Nanobody design against a RidA family protein

A lone tyrosine was the only aromatic residue in the site on this target, a RidA family protein from Alphaproteobacteria. The rest of the site mixed aliphatic, polar and charged residues across helices and loops. Nothing was tested at the bench, so all structures and binding outcomes here are computed predictions.

Target sequence: MRKNYLLGAIAGLAIATGAEAQWTRVGSGAVADAVEAKGVVDTLYISGITPAALDPAAPTVRGDTKTQTLNILKQLGDILKGQGYGYGDVVMLHVYLAADPAKGGKMDFAGMKEGYAQVFGTSNQPGKPARATVQVASLVDEGQLVEIAAVAVRTHKPR

Starting nanobody: QVQLVESGGGLVQAGGSLRLSCTASGYILFIFEMAWYRQAPGKERELVAAINIVDNTKYADSVKGRFTISRDNTKNTVSLQMDSLKPEDTAVYYCNAEALVRGGYVSEDFWGQGTQVTVSS

Modelled complex:
Amino acid sequence: MRKNYLLGAIAGLAIATGAEAQWTRVGSGAVADAVEAKGVVDTLYISGITPAALDPAAPTVRGDTKTQTLNILKQLGDILKGQGYGYGDVVMLHVYLAADPAKGGKMDFAGMKEGYAQVFGTSNQPGKPARATVQVASLVDEGQLVEIAAVAVRTHKPR
Amino acid sequence: QVQLVESGGGLVQAGGSLRLSCTASGYILFIFEMAWYRQAPGKERELVAAINIVDNTKYADSVKGRFTISRDNTKNTVSLQMDSLKPEDTAVYYCNAEALVRGGYVSEDFWGQGTQVTVSS
């Protein structure tokens, strides 16, 4: 018979202040149904990011929708890091998809999801933002297939 | 057109360390992921570790805690630090890159020629 009963009485006191304590995420899917940030937070509004031109000799060439999504998400990571945020602090994504020529004039939603899934909901970064995804008639520059705007929040720390 | 050149393989005693390096060269527009695979005699090629453009990593269960993958964004170089090596780690190690090259629209996989790692007991 075991006699190690003492631990159960106090285990709750340490209270789980782990990395996931920043936000409440609703739902279990690939995107959050909602993300709630409680308390006093800093908020970062990130302008729509477009994919970089990859080849100076062919400046409209940016690869397919998956390539452009990952290009944008790398830029997002750099912006976040430069402001003291991480991908886990992103609470909302707005994804705008233009028709992909390789997809018969339709958006490549699967390609976008493939790029998104490399950044959000991974073992290294389990946080999932809320997300809206729509097809648009066009983006600003020729060859652009994706644009993503974001909102990030973090717990405000007084000086 | 695209070449992956591995280095750093060799013979090492069990418990020792090696650092593999791989540099991708050619007309590369975008690298999605770089990875190390290995193949021991009589076995299928298996993923050892991968790192993507946003620095998310994957590791085979057999190497977690012992191997560390990293990349140098400025040189298109991926490295594999292999610590606490075991005889079971003996294999040819292959560099892989998923990349978009000039003239391409979708990514392709590129492979190095492999470098031998031998861990003696």

Numbering is sequential along each chain rather than by an antibody scheme. At the start, the binder's CDR1 lay against the target's L54, D55 and the helix around L70. CDR2 reached the target's K74, Y87 and Q118, while CDR3 met its D55, D64, K66 and D100. Each candidate made replacements in the parent sequence, meaning the best binder up to that point.

1. I53->T replaced a CDR2 isoleucine that rested against the target's L70 and K74. Predicted binding was greatly reduced, and the binder could not be placed reliably. The smaller, more polar threonine probably gave too little cover to the leucine and the hydrocarbon stem of the lysine.

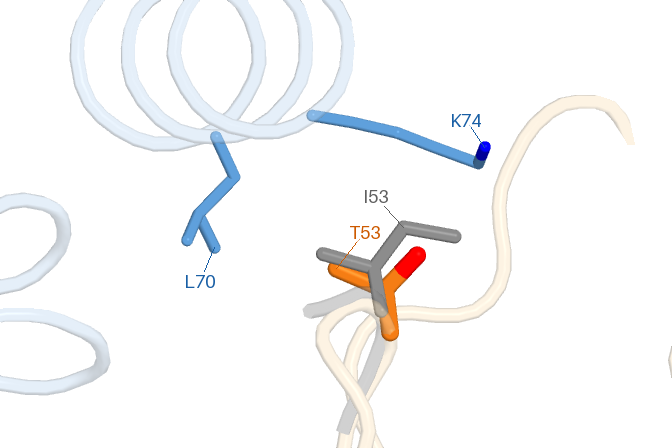
I53->T beside target L70 and K74, with the old side chain gray, the new one orange and target residues blue. Here and below, any dashes link polar atoms that lie close in one sampled model; the discussion ignores those that don't recur across predictions.

2. T57->Y changed a CDR2 residue whose backbone hydrogen-bonded to the target's N124. Predicted binding was essentially unchanged, and the parent sequence stayed. The tyrosine leaned on N124 and binder V54 gained contact with target L73 and Q118, perhaps offsetting the lost bond from binder N52 to the Q118 backbone.

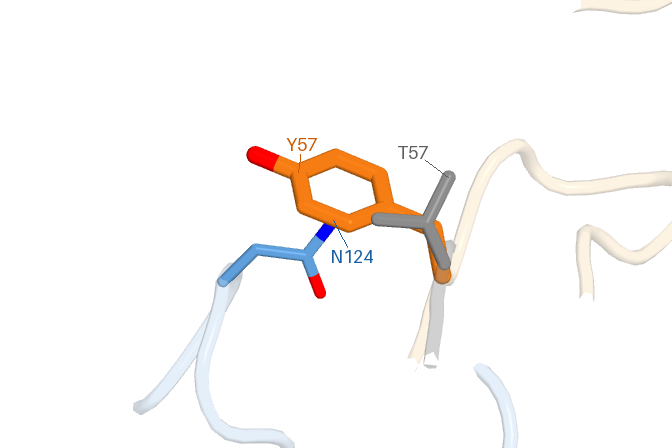
T57->Y beside target N124.

3. F30->S removed a CDR1 ring that lay among the target's L54, T67, L70 and N71. The result was a large predicted loss, with no dependable model of the complex. The ring likely supplied buried nonpolar surface between loop and helix that serine could not match.

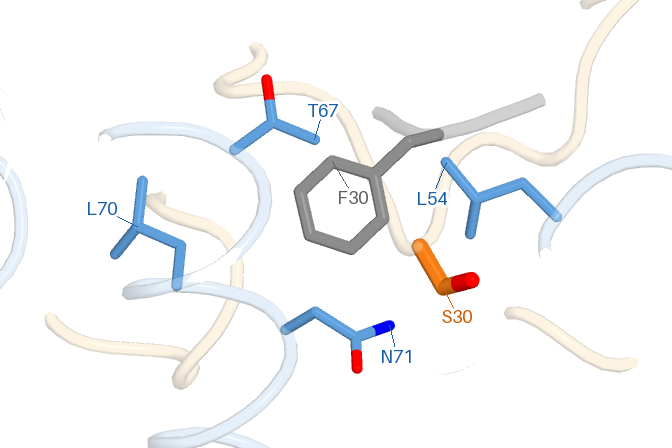
F30->S laid onto the parent's pose, with target L54, T67, L70 and N71.

4. V106->S altered a CDR3 valine that sat against the target's D64. The modelled interface improved, and S106 entered the parent sequence. Its hydroxyl hydrogen-bonded to D64, presumably suiting the carboxylate better than valine's methyl groups had.

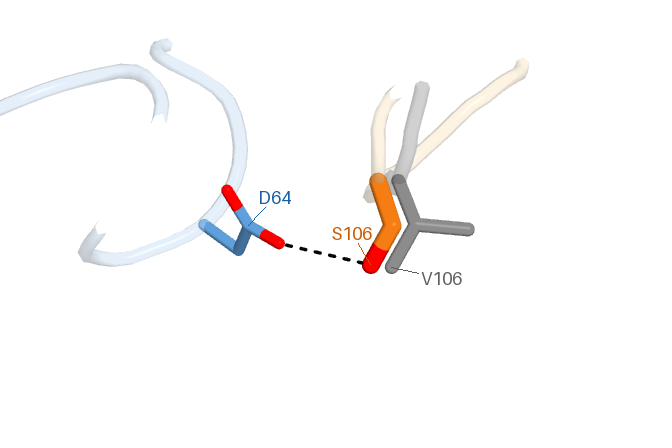
V106->S beside target D64.

5. R102->Y exchanged the CDR3 arginine that formed a salt bridge with the target's D55. This candidate was predicted to bind worse. Tyrosine touched and hydrogen-bonded to D55, but a neutral partner apparently did not make up for the charge pair. Binder L29 also lost target D55, and binder I53 lost target K74.

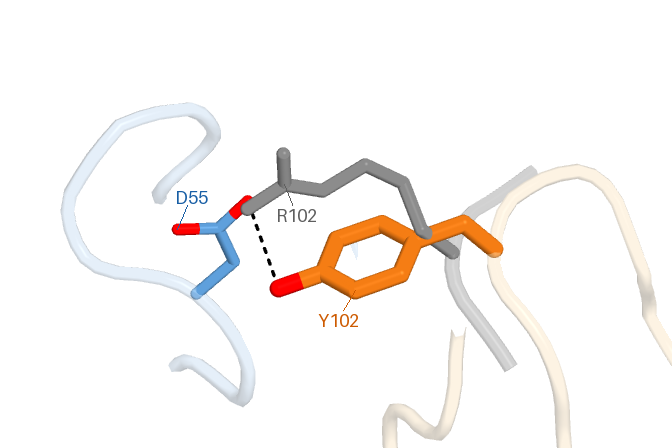
R102->Y beside target D55.

6. S107->N enlarged a CDR3 serine that only grazed the target's K66. The replacement was expected to hurt. Asparagine hydrogen-bonded to target T67, but binder S106 lost its bond to target D64 and binder Y105 left target G63. The new bond may have pulled the loop out of position.

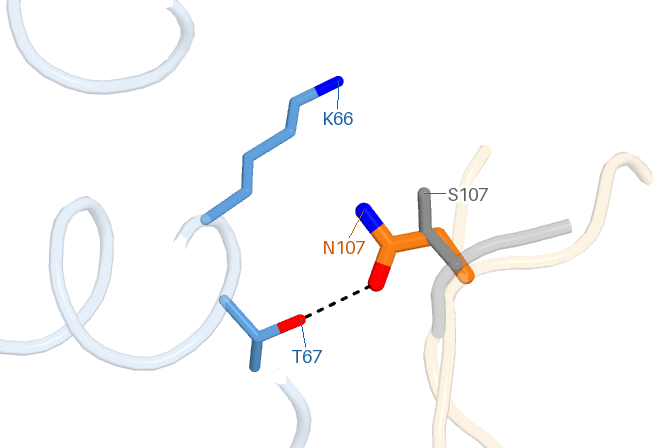
S107->N beside target K66 and T67.

7. I53->R put a long, charged side chain where isoleucine touched the target's K74. Predicted binding fell sharply, and no convincing pose emerged. Repulsion from the lysine and the loss of a compact hydrophobic group were both plausible causes.

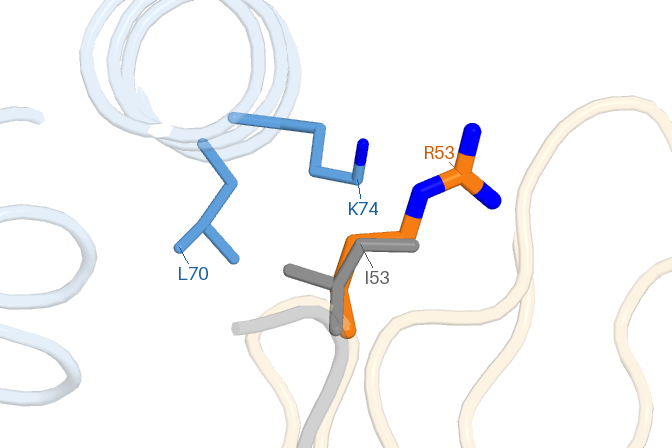
I53->R beside target L70 and K74.

8. L29->N + I53->L + R102->S + Y105->R spanned all three CDRs. Binder L29 had touched target L54 and D55, binder I53 had met target K74, and binder R102 had paired with D55. Binder Y105 had lain along target G63, D64 and A102, hydrogen-bonding to the D64 backbone and to target D100. The predicted loss was large, and the binder's placement became uncertain. Several contacts were probably given up at once, so no single replacement could be blamed.

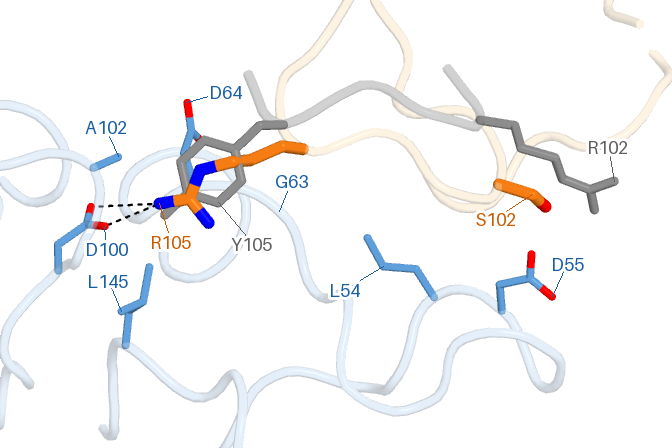
Y105->R and R102->S, with target residues including D55, G63, D64 and D100.

9. Y105->F removed the hydroxyl from the CDR3 tyrosine that hydrogen-bonded to target D100 and lay along target G63, D64 and A102. The modelled interface deteriorated. Phenylalanine held no lasting contact, and the bond from binder S106 to D64 also went, suggesting that the hydroxyl tethered this stretch of loop.

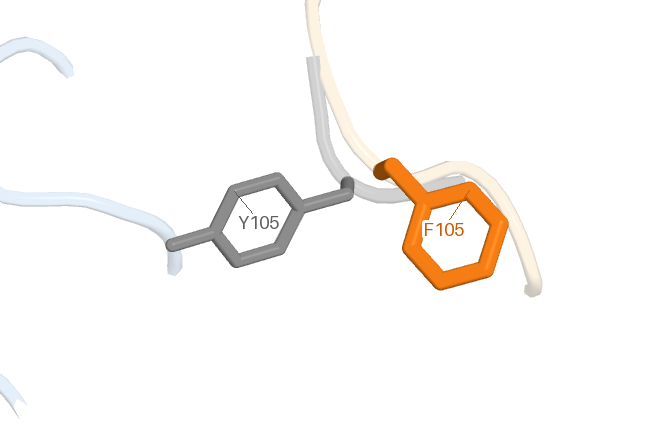
Y105->F, with the old binder laid onto the new pose and no target residue near enough to draw.

10. S107->L placed a branched hydrocarbon where serine had brushed the target's K66. Predicted binding was improved, and L107 was carried forward. Leucine settled against K66, probably along its nonpolar stem. Binder F32 traded target T67 for Q118, while CDR2 gave up hydrogen bonds from its N52 and N56.

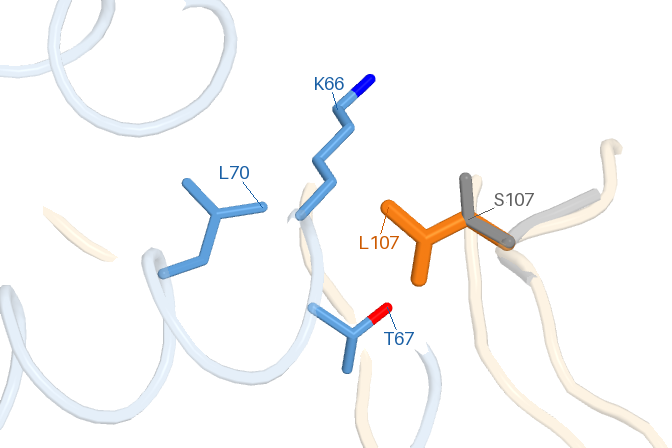
S107->L beside target K66, T67 and L70.

11. F32->T shrank a CDR1 residue that touched the target's L70 and Q118. The candidate was predicted to bind about as well and was not kept. Threonine still reached L70, and hydrogen bonds from CDR2 to target Q118 and T122 returned, possibly compensating for the missing ring.

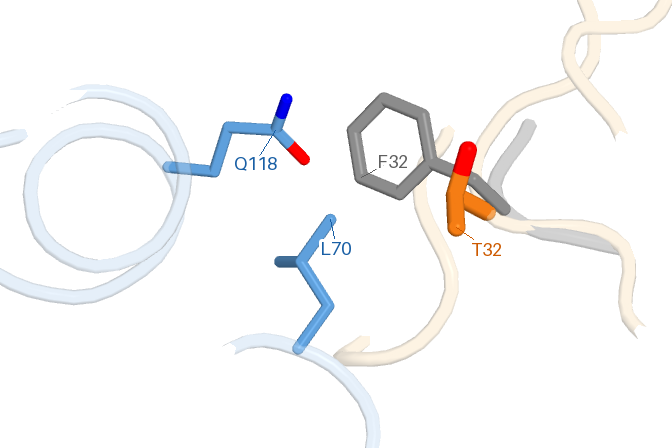
F32->T beside target L70 and Q118.

12. L100->N changed a CDR3 leucine in only glancing contact with the target's L54, G63 and T67. A large predicted loss followed, with no trustworthy pose. Such light contacts did not explain the result, though leucine may have supported the shape of the loop.

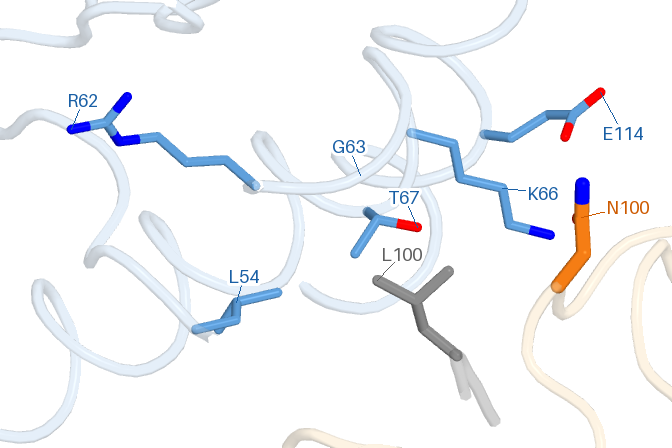
L100->N laid onto the parent's pose, with target residues including L54, G63 and T67.

13. I53->L swapped the isoleucine next to the target's K74 for its isomer. Predicted binding held roughly level, and the parent sequence kept isoleucine. Leucine touched target L70 and K74. Set beside the threonine and arginine results, this suggested that nonpolar bulk mattered more than exact branching.

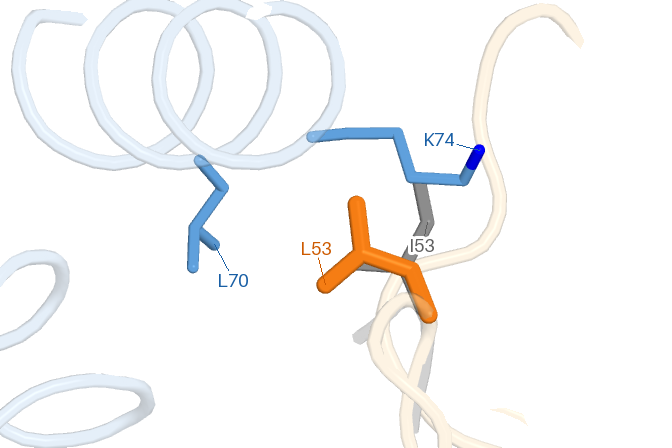
I53->L beside target L70 and K74.

14. S106->G deleted the side chain that hydrogen-bonded to the target's D64. This was expected to hurt badly. Glycine scarcely reached D64, and binder Y105 no longer rested on target G63 and D100. The missing hydroxyl and added flexibility may both have loosened the loop.

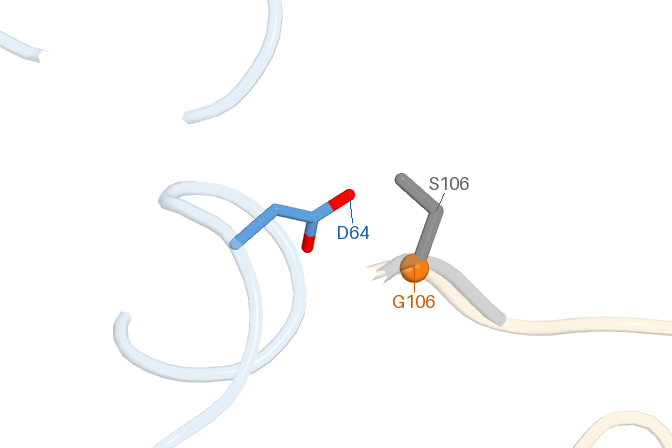
S106->G beside target D64.

15. L107->F introduced a ring where leucine lay against the target's K66. The modelled interface deteriorated markedly. Phenylalanine spread over target K66, T67 and L70, but binder S106 lost its bond to target D64, and binder Y105 its packing with target D100. As with asparagine here, reaching T67 seemed to displace the neighbouring residues.

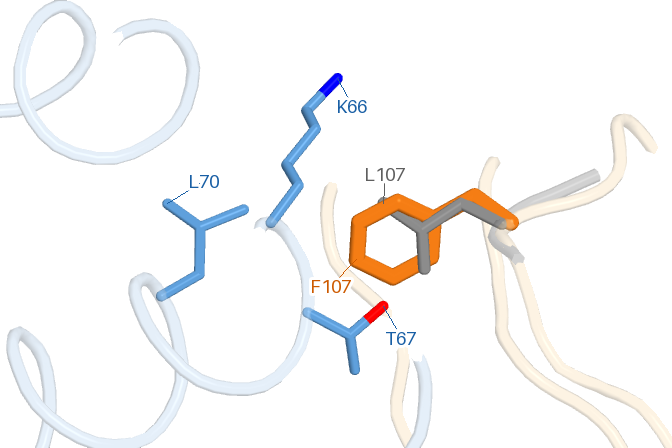
L107->F beside target K66, T67 and L70.

16. F32->I + I53->A + R102->A + Y105->H changed residues that had touched, respectively, the target's L70 and Q118, its K74, its D55, and its G63, D64 and D100. The candidate was predicted to bind far worse. Binder I32 met target T67 and L70, but the alanines hardly reached their former partners and histidine made no stable contact. Binder S106 also lost its bond to D64. The damage was probably cumulative, although the individual shares could not be separated.

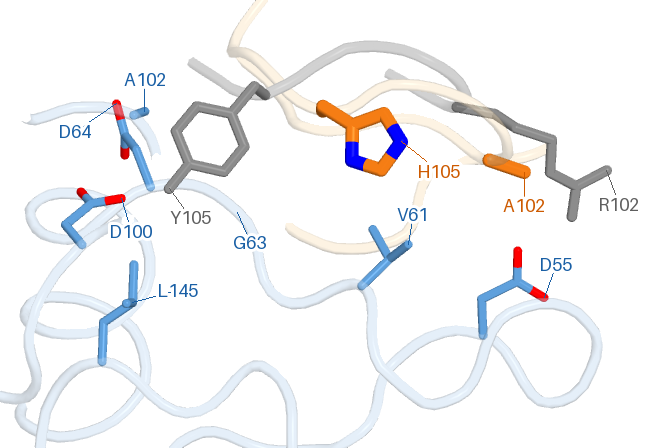
Y105->H and R102->A, with target residues including D55, G63, D64 and D100.

17. E33->R + T57->Y + V101->A + E108->T changed peripheral residues: binder T57 skimmed the target's N124, and the others had no persistent target contact. The combination gave a predicted gain and became the parent sequence. The new residues engaged the target no more than the old ones, while binder V54 gained target Q118 and binder L107 lost target K66. These contacts left the gain unexplained. Removing two glutamates and adding an arginine might have suited a site with several aspartates, but no one replacement could be credited.

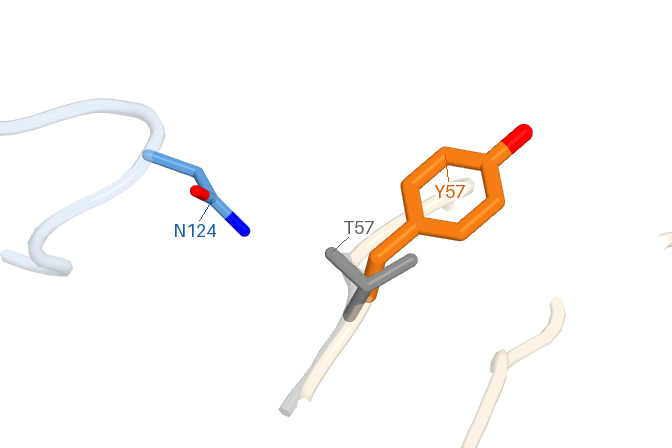
T57->Y beside target N124.

The best design overall was candidate 17, which carried E33->R + T57->Y + V101->A + V106->S + S107->L + E108->T. It was predicted to bind far better than the starting nanobody, and its interface was modelled with confidence.

Final nanobody: QVQLVESGGGLVQAGGSLRLSCTASGYILFIFRMAWYRQAPGKERELVAAINIVDNYKYADSVKGRFTISRDNTKNTVSLQMDSLKPEDTAVYYCNAEALARGGYSLTDFWGQGTQVTVSS

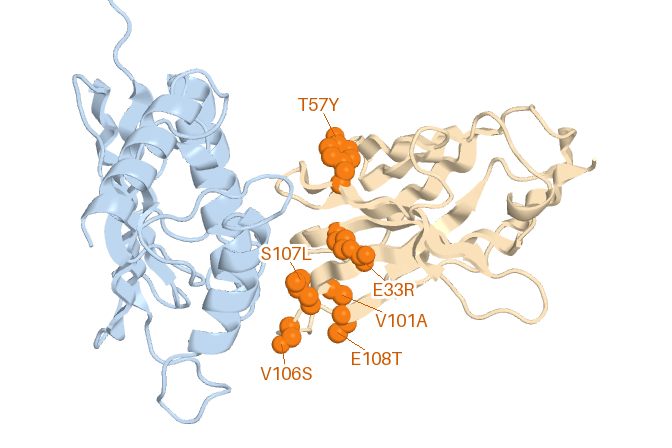
The final complex, with the target pale blue, the binder pale orange and side chains that differ from the start as orange spheres.

Over the target's helices, the predictions favored nonpolar cover. This meant the ring of binder F30 between target L54 and the L70 helix, and isoleucine or leucine at binder position 53 beside target K74. Binder position 32 tolerated threonine as well as phenylalanine. Binder V54 against target Y87 and V119, and the salt bridge from binder E98 to target K66, were present at both start and finish but were never varied.

At the target's acidic loops, the predictions favored specific polar partners in CDR3: R102 for target D55, Y105 with its hydroxyl for target D100, and S106 for target D64. Leucine was the preferred residue among those tried at binder positions 100 and 107. The changes to avoid, by these predictions, were polar replacements at binder positions 30, 53 and 100, loss of the charge at 102 or the hydroxyls at 105 and 106, and side chains at 107 that gained contacts at the expense of the serine's bond to target D64.